A protein surface that mixes greasy side chains with polar and charged ones sets a binder two tasks at once. It has to cover the nonpolar parts closely enough to displace water, and it has to offer a partner to any polar group it buries along the way. Here the surface was a patch of helices and loops on a carrier domain-containing protein, and the binder was a nanobody. Every structure and binding outcome below was predicted by computer, and none was measured.

The target sequence: MSLTHGKLIGYLRESLNIAHADSESELFSSGLLDSVSMVNLLAFVEQTTGLAIRAEDVTLENFDTPSRIIRFAEASA

The starting nanobody: EVQLQASGGGLVQAGGSLRLSCAASGSSFTILAMAWYRQSPGKERELVAKSLGGMISYADSVKGRFTISNDAAKNTVDLQMNSLKPEDTAVYYCNAAYRLRGVGFGYIDSVWGQGTQVTVSS

This is the structural model for those sequences.
Amino acid sequence: MSLTHGKLIGYLRESLNIAHADSESELFSSGLLDSVSMVNLLAFVEQTTGLAIRAEDVTLENFDTPSRIIRFAEASA
Amino acid sequence: EVQLQASGGGLVQAGGSLRLSCAASGSSFTILAMAWYRQSPGKERELVAKSLGGMISYADSVKGRFTISNDAAKNTVDLQMNSLKPEDTAVYYCNAAYRLRGVGFGYIDSVWGQGTQVTVSS
Repeated sequence: MSLTHGKLIGYLRESLNIAHADSESELFSSGLLDSVSMVNLLAFVEQTTGLAIRAEDVTLENFDTPSRIIRFAEASA
Repeated sequence: EVQLQASGGGLVQAGGSLRLSCAASGSSFTILAMAWYRQSPGKERELVAKSLGGMISYADSVKGRFTISNDAAKNTVDLQMNSLKPEDTAVYYCNAAYRLRGVGFGYIDSVWGQGTQVTVSS
């Protein structure tokens, strides 16, 4: 199962109502996503990739932008 | 049902400190994220600090003065407020995103605690 920019941006747009996110939009640090939306995003990443995201992996370096999320998912495969 | 209980508010002089605490209770839940908001009379509720896993973010107006910390084993989140200013006067609310254990990933919900008043006198 692979996570693509298209799937991720599509999820942000369609399920989380983030109309103008791109691969470098800061999701958590900018306040673009509230806490529930960010948790739903993490759940989407787990479902799409089959990864078990650990608490210590949930960092700004790994999850604050779509491109960082993709990099994290690829490195963890 | 998950409930949040906020405490630690009070009256303090400018330059002083307070520590707010928010405790989650209920059965069969896991806290995923916690946040502190505040609301002054006549203003909209604003985010103060939020925590999700190792990610922490603060409103610009409180950076360097406020510190959020959590204890997943105790299901608590605290907000240490230092160098308090009259502008920090507000009712402070905690909010949590949680998952019920025994249900799938589609059962993420949120809950608000009751407010705790912080008053900073000049």

Residues are numbered sequentially along each chain, without an antibody numbering scheme. In the starting model, the nanobody's CDR2 lay against target Phe28, Met38, Val39 and the stretch from Val58 to Leu60. CDR1 touched target Val39, and CDR3 ran along the helical surface from Ser35 to Gln47. Each trial changed one or two nanobody residues and was compared with the reference, meaning the best design so far, initially the starting sequence.

The first trial paired Gly54Ser with Ile56Lys in CDR2, and as a result predicted affinity held about steady. Serine kept glycine's backbone hydrogen bond to target Val58 and added another to that residue's backbone, while binder Leu52 gained contact with Val58. Lys56, like the isoleucine, only grazed target Phe28 and Leu60. The extra contacts brought no evident benefit, and neither change was kept.

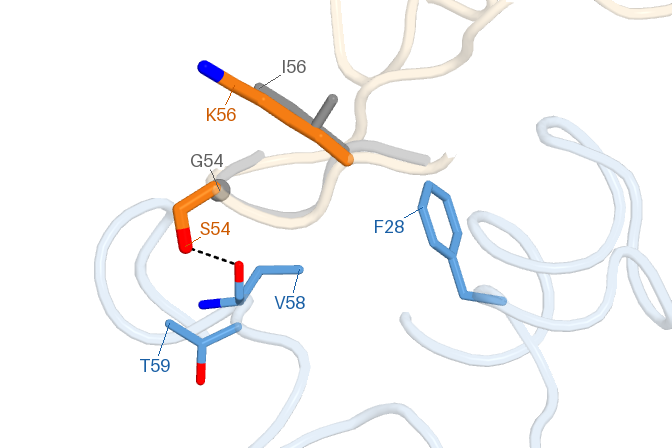
Gly54Ser and Ile56Lys near target Phe28, Val58 and Thr59, with old side chains in gray, new ones in orange and target residues in blue. The close-ups each come from a single predicted structure, whose polar contacts are dashed; the discussion ignores those that don't recur across predictions.

The Met55Arg variant, also in CDR2, was predicted to bind the target far worse. Methionine had nestled among target Phe28, Met38, Val58, Thr59 and Leu60, whereas arginine left the complex without a reliable pose. A charged group is costly to bury in such nonpolar surroundings, which is the likely reason.

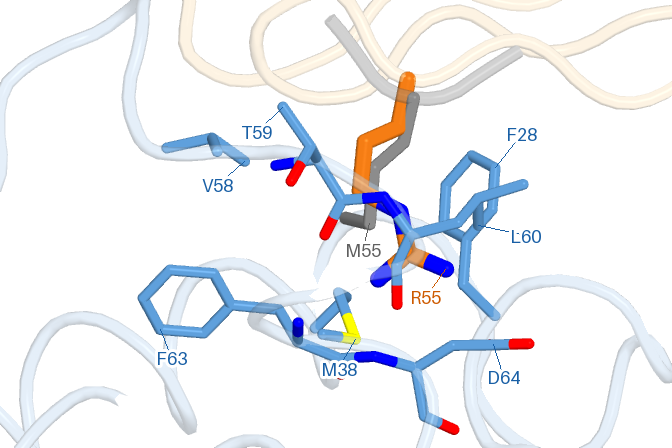
Met55Arg, laid onto the earlier design's pose, with target Phe28, Met38, Val58, Thr59 and Leu60.

The computed effect of Ala35Asp, assigned to CDR1, was beneficial. Alanine had hardly reached the target's own residue 35, a helical serine, but aspartate hydrogen-bonded to it. A carboxylate is a good acceptor for a serine hydroxyl, and this pairing may have outweighed binder Ala97 losing contact with target Val36. The variant became the reference.

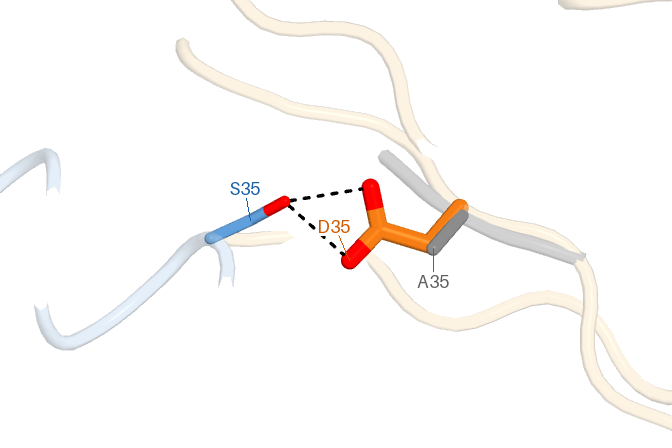
Ala35Asp in the binder beside target Ser35.

Lys50Tyr in CDR2, together with Gly106Thr in CDR3, came out as unfavorable for predicted binding. Lysine had packed against target Phe28 and hydrogen-bonded to the backbones of Phe28 and Leu33. Tyrosine kept the Phe28 interactions but traded Leu33 for Gly31, and binder Ala33 and Asp35 gained contacts with target Ser35. Thr106 merely brushed target Glu46, as glycine had brushed Ala43 and Gln47. Lysine's amine may suit that loop's carbonyls better, but the two changes were not tested separately.

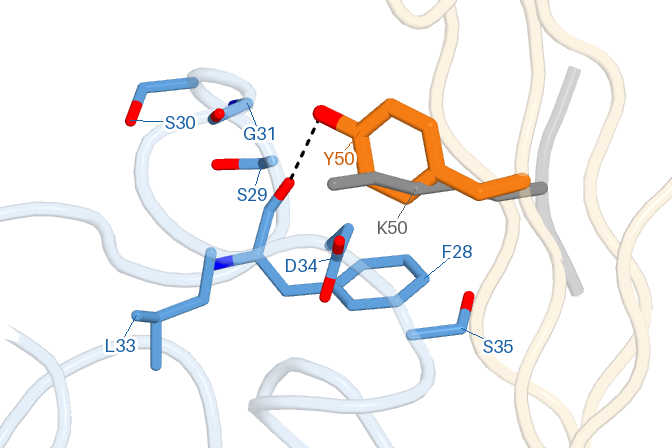
Lys50Tyr with target Phe28, Gly31, Leu33 and their neighbors.

Ser110Gln, in CDR3, was expected to leave the nanobody better able to bind. Serine had fallen just short of packing against target Val36, and the longer glutamine reached it. Although its tip is polar, glutamine has methylene groups that can rest on a valine, a plausible source of the gain. The reference now carried Asp35 and Gln110.

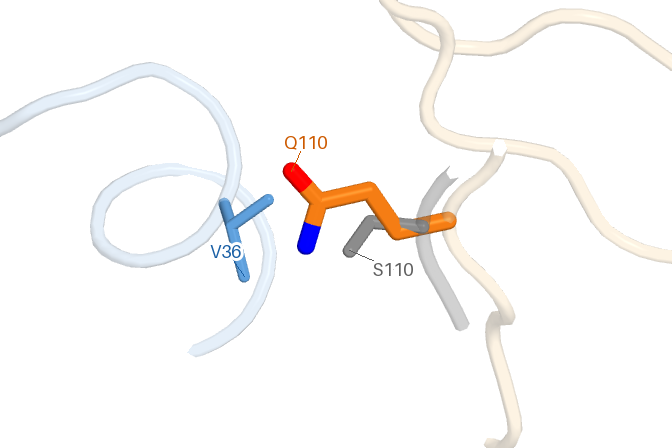
Ser110Gln next to target Val36.

The model suggested that Met55Glu left affinity much lower than before. Glutamate still touched target Thr59 and Leu60 and hydrogen-bonded to the Leu60 backbone, but it gave up Phe28, Met38 and Val58. Binder residues 52, 54 and 57 each lost an interaction too, while Tyr37 and Ala97 gained contacts with target Asp34 and Val39, respectively. With both signs of charge faring badly, this site appeared to want a nonpolar occupant.

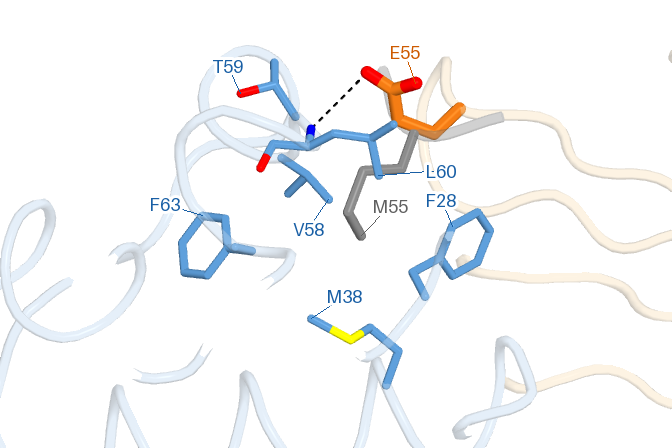
Met55Glu among target Phe28, Met38, Val58, Thr59 and Leu60.

With Gly54Leu in CDR2 and Ala97Ile in CDR3, predicted affinity rose sharply. Leu54 preserved the backbone hydrogen bond to target Val58 and added packing against Glu56 and Thr59. Ile97 covered target Val36 and Val39, where alanine had made no lasting contact, although binder Gln110 slipped off Val36. Both changes put larger hydrophobic groups against available surface, and this trial could not divide the credit. Both entered the reference.

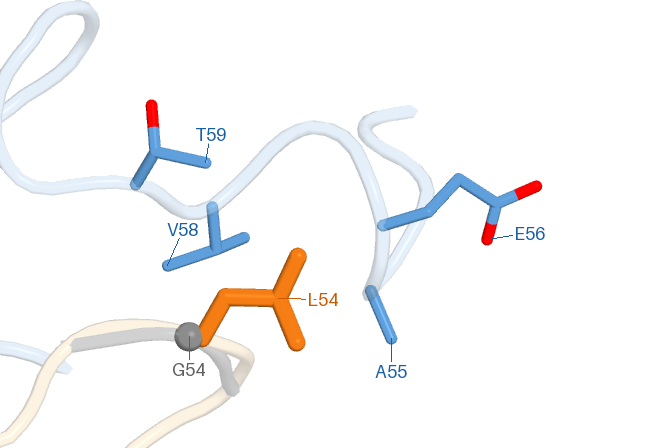
Gly54Leu with target Ala55, Glu56, Val58 and Thr59.

The CDR3 variant Phe105His was modelled as binding about as well as the reference. Phenylalanine had packed against target Val39, Leu42, Ala43 and Ile53, with its backbone hydrogen-bonded to Glu46. The more polar histidine made no persistent contact at all. The contacts do not explain why so much could be lost at so little cost. Phe105 stayed.

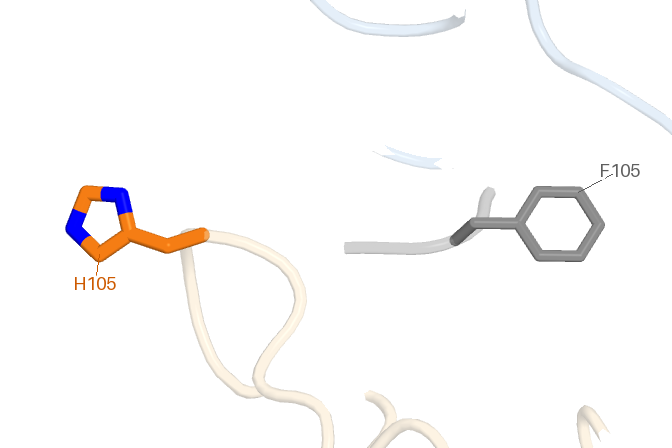
Phe105His, with the old binder laid onto the new pose and no target residue close enough to be drawn.

For Leu52Ser in CDR2, the expected effect on affinity was severely detrimental. Leucine had sat against target Phe28, Ser35, Met38 and Val39, and with serine the model found no dependable arrangement of the two proteins. A small hydroxyl-bearing side chain would probably leave that largely hydrophobic hollow unfilled.

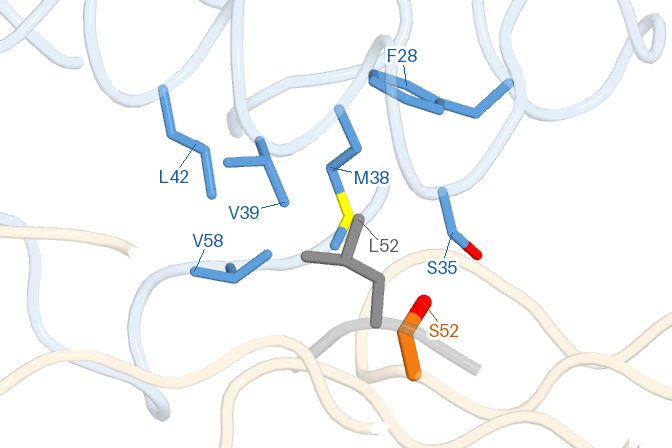
Leu52Ser with target Phe28, Ser35, Met38 and Val39.

Combining Asp35Thr in CDR1 with Met55Val in CDR2 was highly unfavorable in the prediction. Aspartate had supplied the hydrogen bond to target Ser35, and methionine had filled its nonpolar site while bonding through its backbone to Val58. The variant had no convincing pose. Threonine lacks the carboxylate and valine lacks methionine's reach, so either or both could have been responsible.

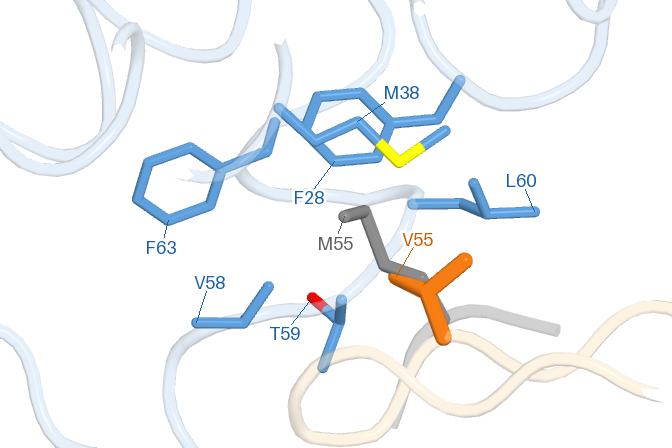
Met55Val amid target Phe28, Met38, Val58, Thr59 and Leu60.

Gly53Tyr and Ser57Leu, both in CDR2, were predicted to leave the nanobody much less able to bind. Tyrosine packed against target Leu42, Ala55 and Val58, where glycine had only skimmed the last two. Leu57 touched target Phe28 and Ser29 but lacked serine's hydrogen bond to the Ser29 backbone. Binder Lys50 and Met55 also lost their bonds to the backbones of target Phe28 and Val58, respectively. The added bulk may have pushed the loop out of register.

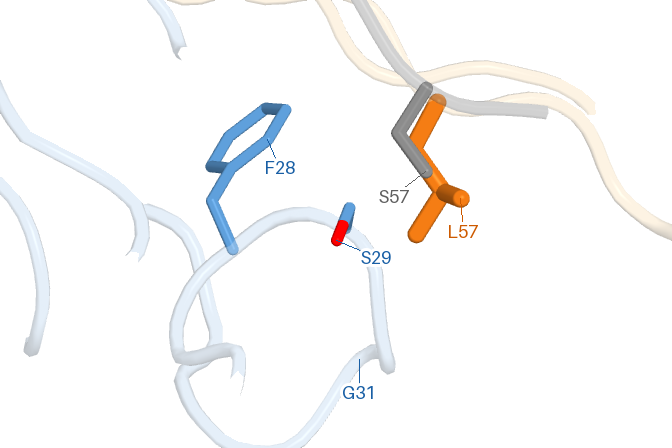
Ser57Leu beside target Phe28, Ser29 and Gly31.

According to the model, Leu52Arg left affinity far below that of the reference. Leucine's fit against target Phe28, Ser35, Met38 and Val39 gave way to an uncertain pose. Arginine has the size that serine lacked, but it would bring a long, charged side chain into a mostly greasy spot.

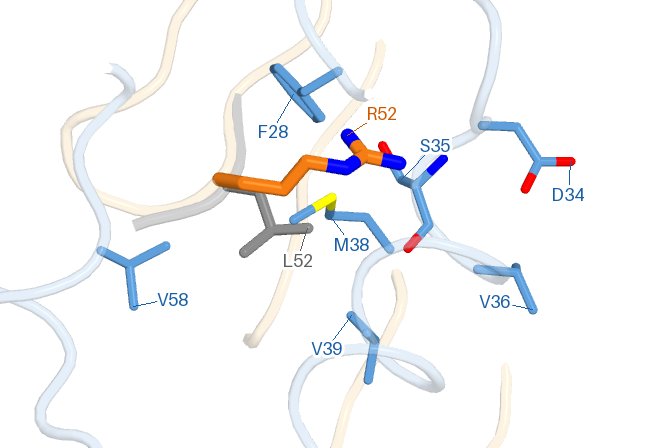
Leu52Arg, laid onto the earlier design's pose, with target Phe28, Ser35, Met38 and Val39.

As a result of Leu54Ile, computed affinity decreased. Isoleucine kept the packing against target Thr59 but lost both the Glu56 contact and the backbone hydrogen bond to Val58. The two side chains are isomers, so shape was the likely issue: isoleucine branches right beside the backbone, which may have hindered the loop's close approach.

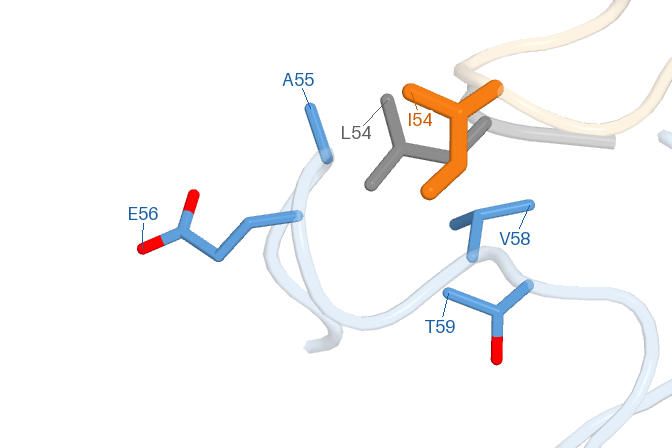
Leu54Ile near target Glu56, Val58 and Thr59.

The Ile56Leu variant was predicted to bind about as well as the reference. Both side chains made only glancing contact with target Phe28 and Leu60. The same pair of isomers that differed two residues earlier in CDR2 seemed interchangeable at this peripheral position, and Ile56 remained.

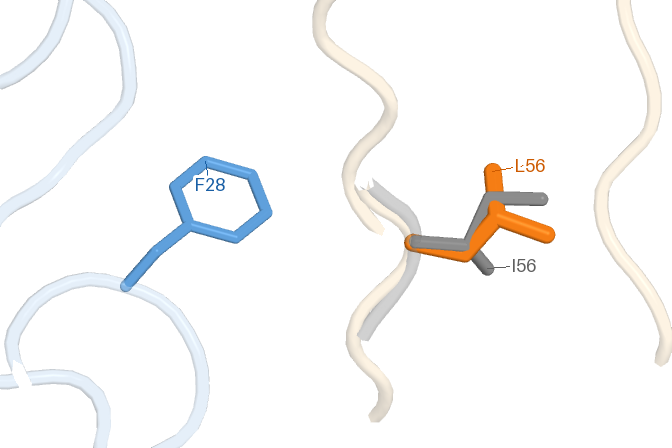
Ile56Leu near target Phe28.

The modelled effect of Leu52Trp was strongly detrimental. No trustworthy pose emerged to replace leucine's packing against target Phe28, Ser35, Met38 and Val39. Tryptophan is hydrophobic, but its rigid double ring was probably too large. Taken with serine and arginine, it suggested that this hollow selected for both size and nonpolar character.

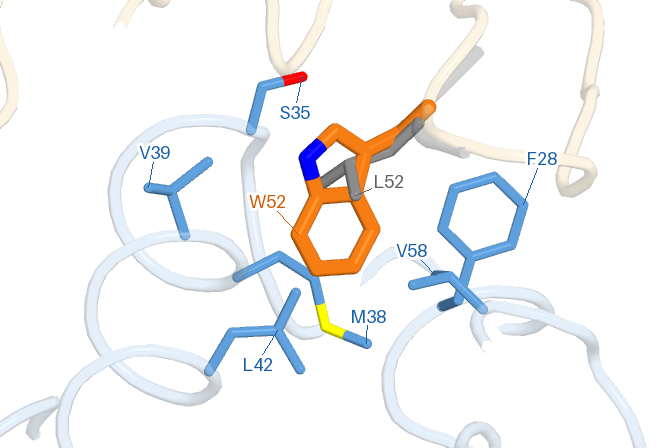
Leu52Trp with target Phe28, Ser35, Met38, Val39 and Leu42.

Gly106Leu, in CDR3, registered as neutral for predicted binding. Leucine packed against target Ala43 and Gln47, where glycine had scarcely touched Ala43, but binder Leu32 lost its contact with target Val39. The gain and loss may have cancelled, and the change was not adopted.

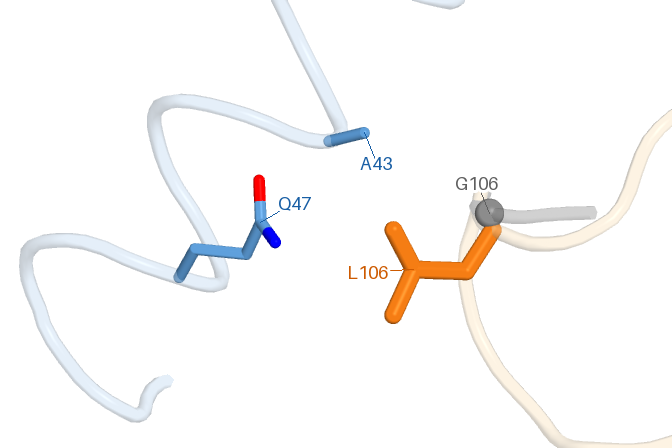
Gly106Leu against target Ala43 and Gln47.

Leu54Gly in CDR2, paired with Gln110Ala in CDR3, was expected to leave the nanobody less able to bind. Glycine retained the backbone hydrogen bond to target Val58 but gave up the packing on Glu56 and Thr59, and alanine lost glutamine's faint touch on Val36. Binder Leu32 also left target Val39, and Met55 lost its backbone bond to Val58. This fitted a useful role for Leu54 without isolating it.

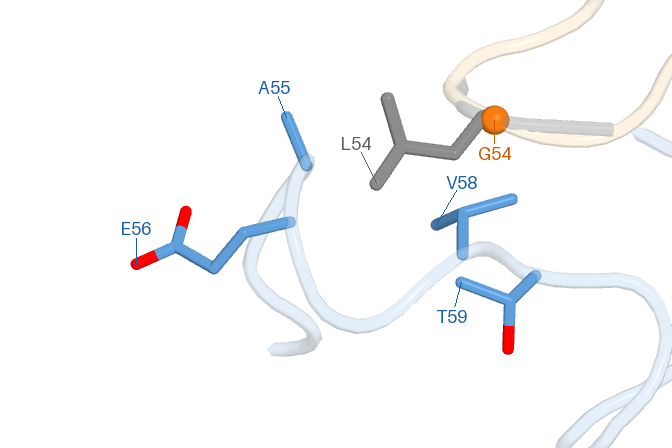
Leu54Gly with target Glu56, Val58 and Thr59.

The model indicated that Gly53Ser left affinity lower than before. Serine packed against target Ala55 and Val58, which glycine had barely reached, so lost contacts were not the explanation. As with the earlier tyrosine, more contact came with a poorer outcome. CDR2 may have needed glycine's small size or backbone freedom here.

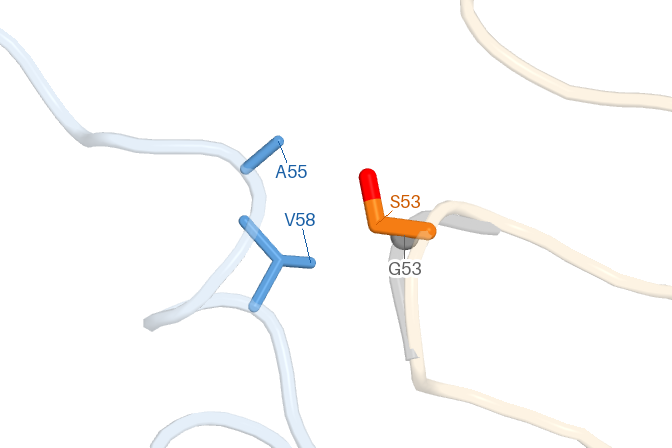
Gly53Ser in the binder beside target Ala55 and Val58.

After Asp35Glu, predicted affinity fell steeply. Glutamate still hydrogen-bonded to target Ser35, but binder Ser57 lost its bond to the backbone of target Ser29. The extra methylene may have shifted how the nanobody sat, though the contacts account for only part of so large a drop.

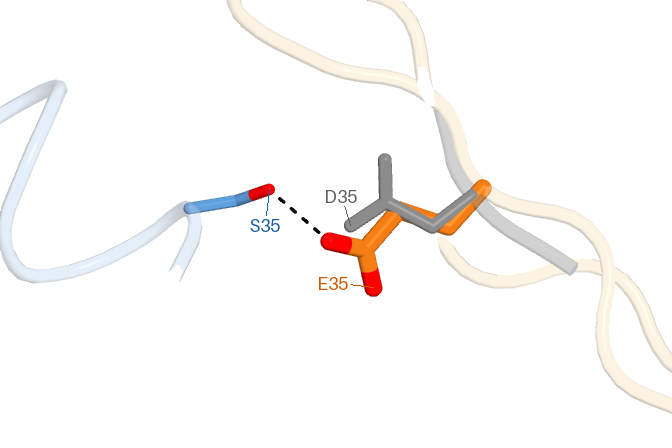
Asp35Glu in the binder next to target Ser35.

The best design overall was therefore the reference carrying Ala35Asp, Gly54Leu, Ala97Ile and Ser110Gln. It was predicted to bind far better than the starting nanobody, with a confidently modelled interface.

Its sequence: EVQLQASGGGLVQAGGSLRLSCAASGSSFTILAMDWYRQSPGKERELVAKSLGLMISYADSVKGRFTISNDAAKNTVDLQMNSLKPEDTAVYYCNAIYRLRGVGFGYIDQVWGQGTQVTVSS

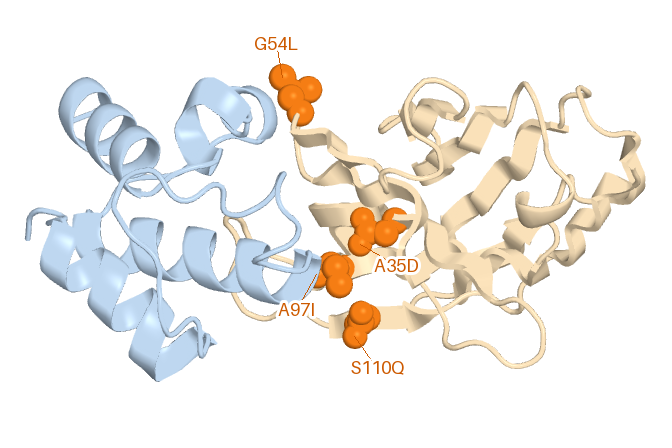
The whole final complex, with the target in pale blue, the binder in pale orange and the side chains that differ from the start as orange spheres.

For this target, the predictions favor a closely fitted hydrophobic center in CDR2: Leu52 against target Phe28, Met38 and Val39, and Met55 reaching from Phe28 and Met38 to Val58, Thr59 and Leu60. Beside them, they favor glycine at binder position 53 and leucine at 54, with the loop's backbone bonded to target Val58. Target Ser35 was best served by a short aspartate at binder position 35. The favored design also covered target Val36 and Val39 with Ile97 and bonded to the Phe28 loop through Lys50 and Ser57, although those positions were only changed alongside others. Gln110 helped when introduced, but its packing did not persist.

Binder positions 56, 105 and 106 tolerated the single changes tried. What the predictions argue against is charge at 52 or 55, a much smaller or larger residue at 52, a side chain at 53, isoleucine's early branch at 54, and a longer acid at 35.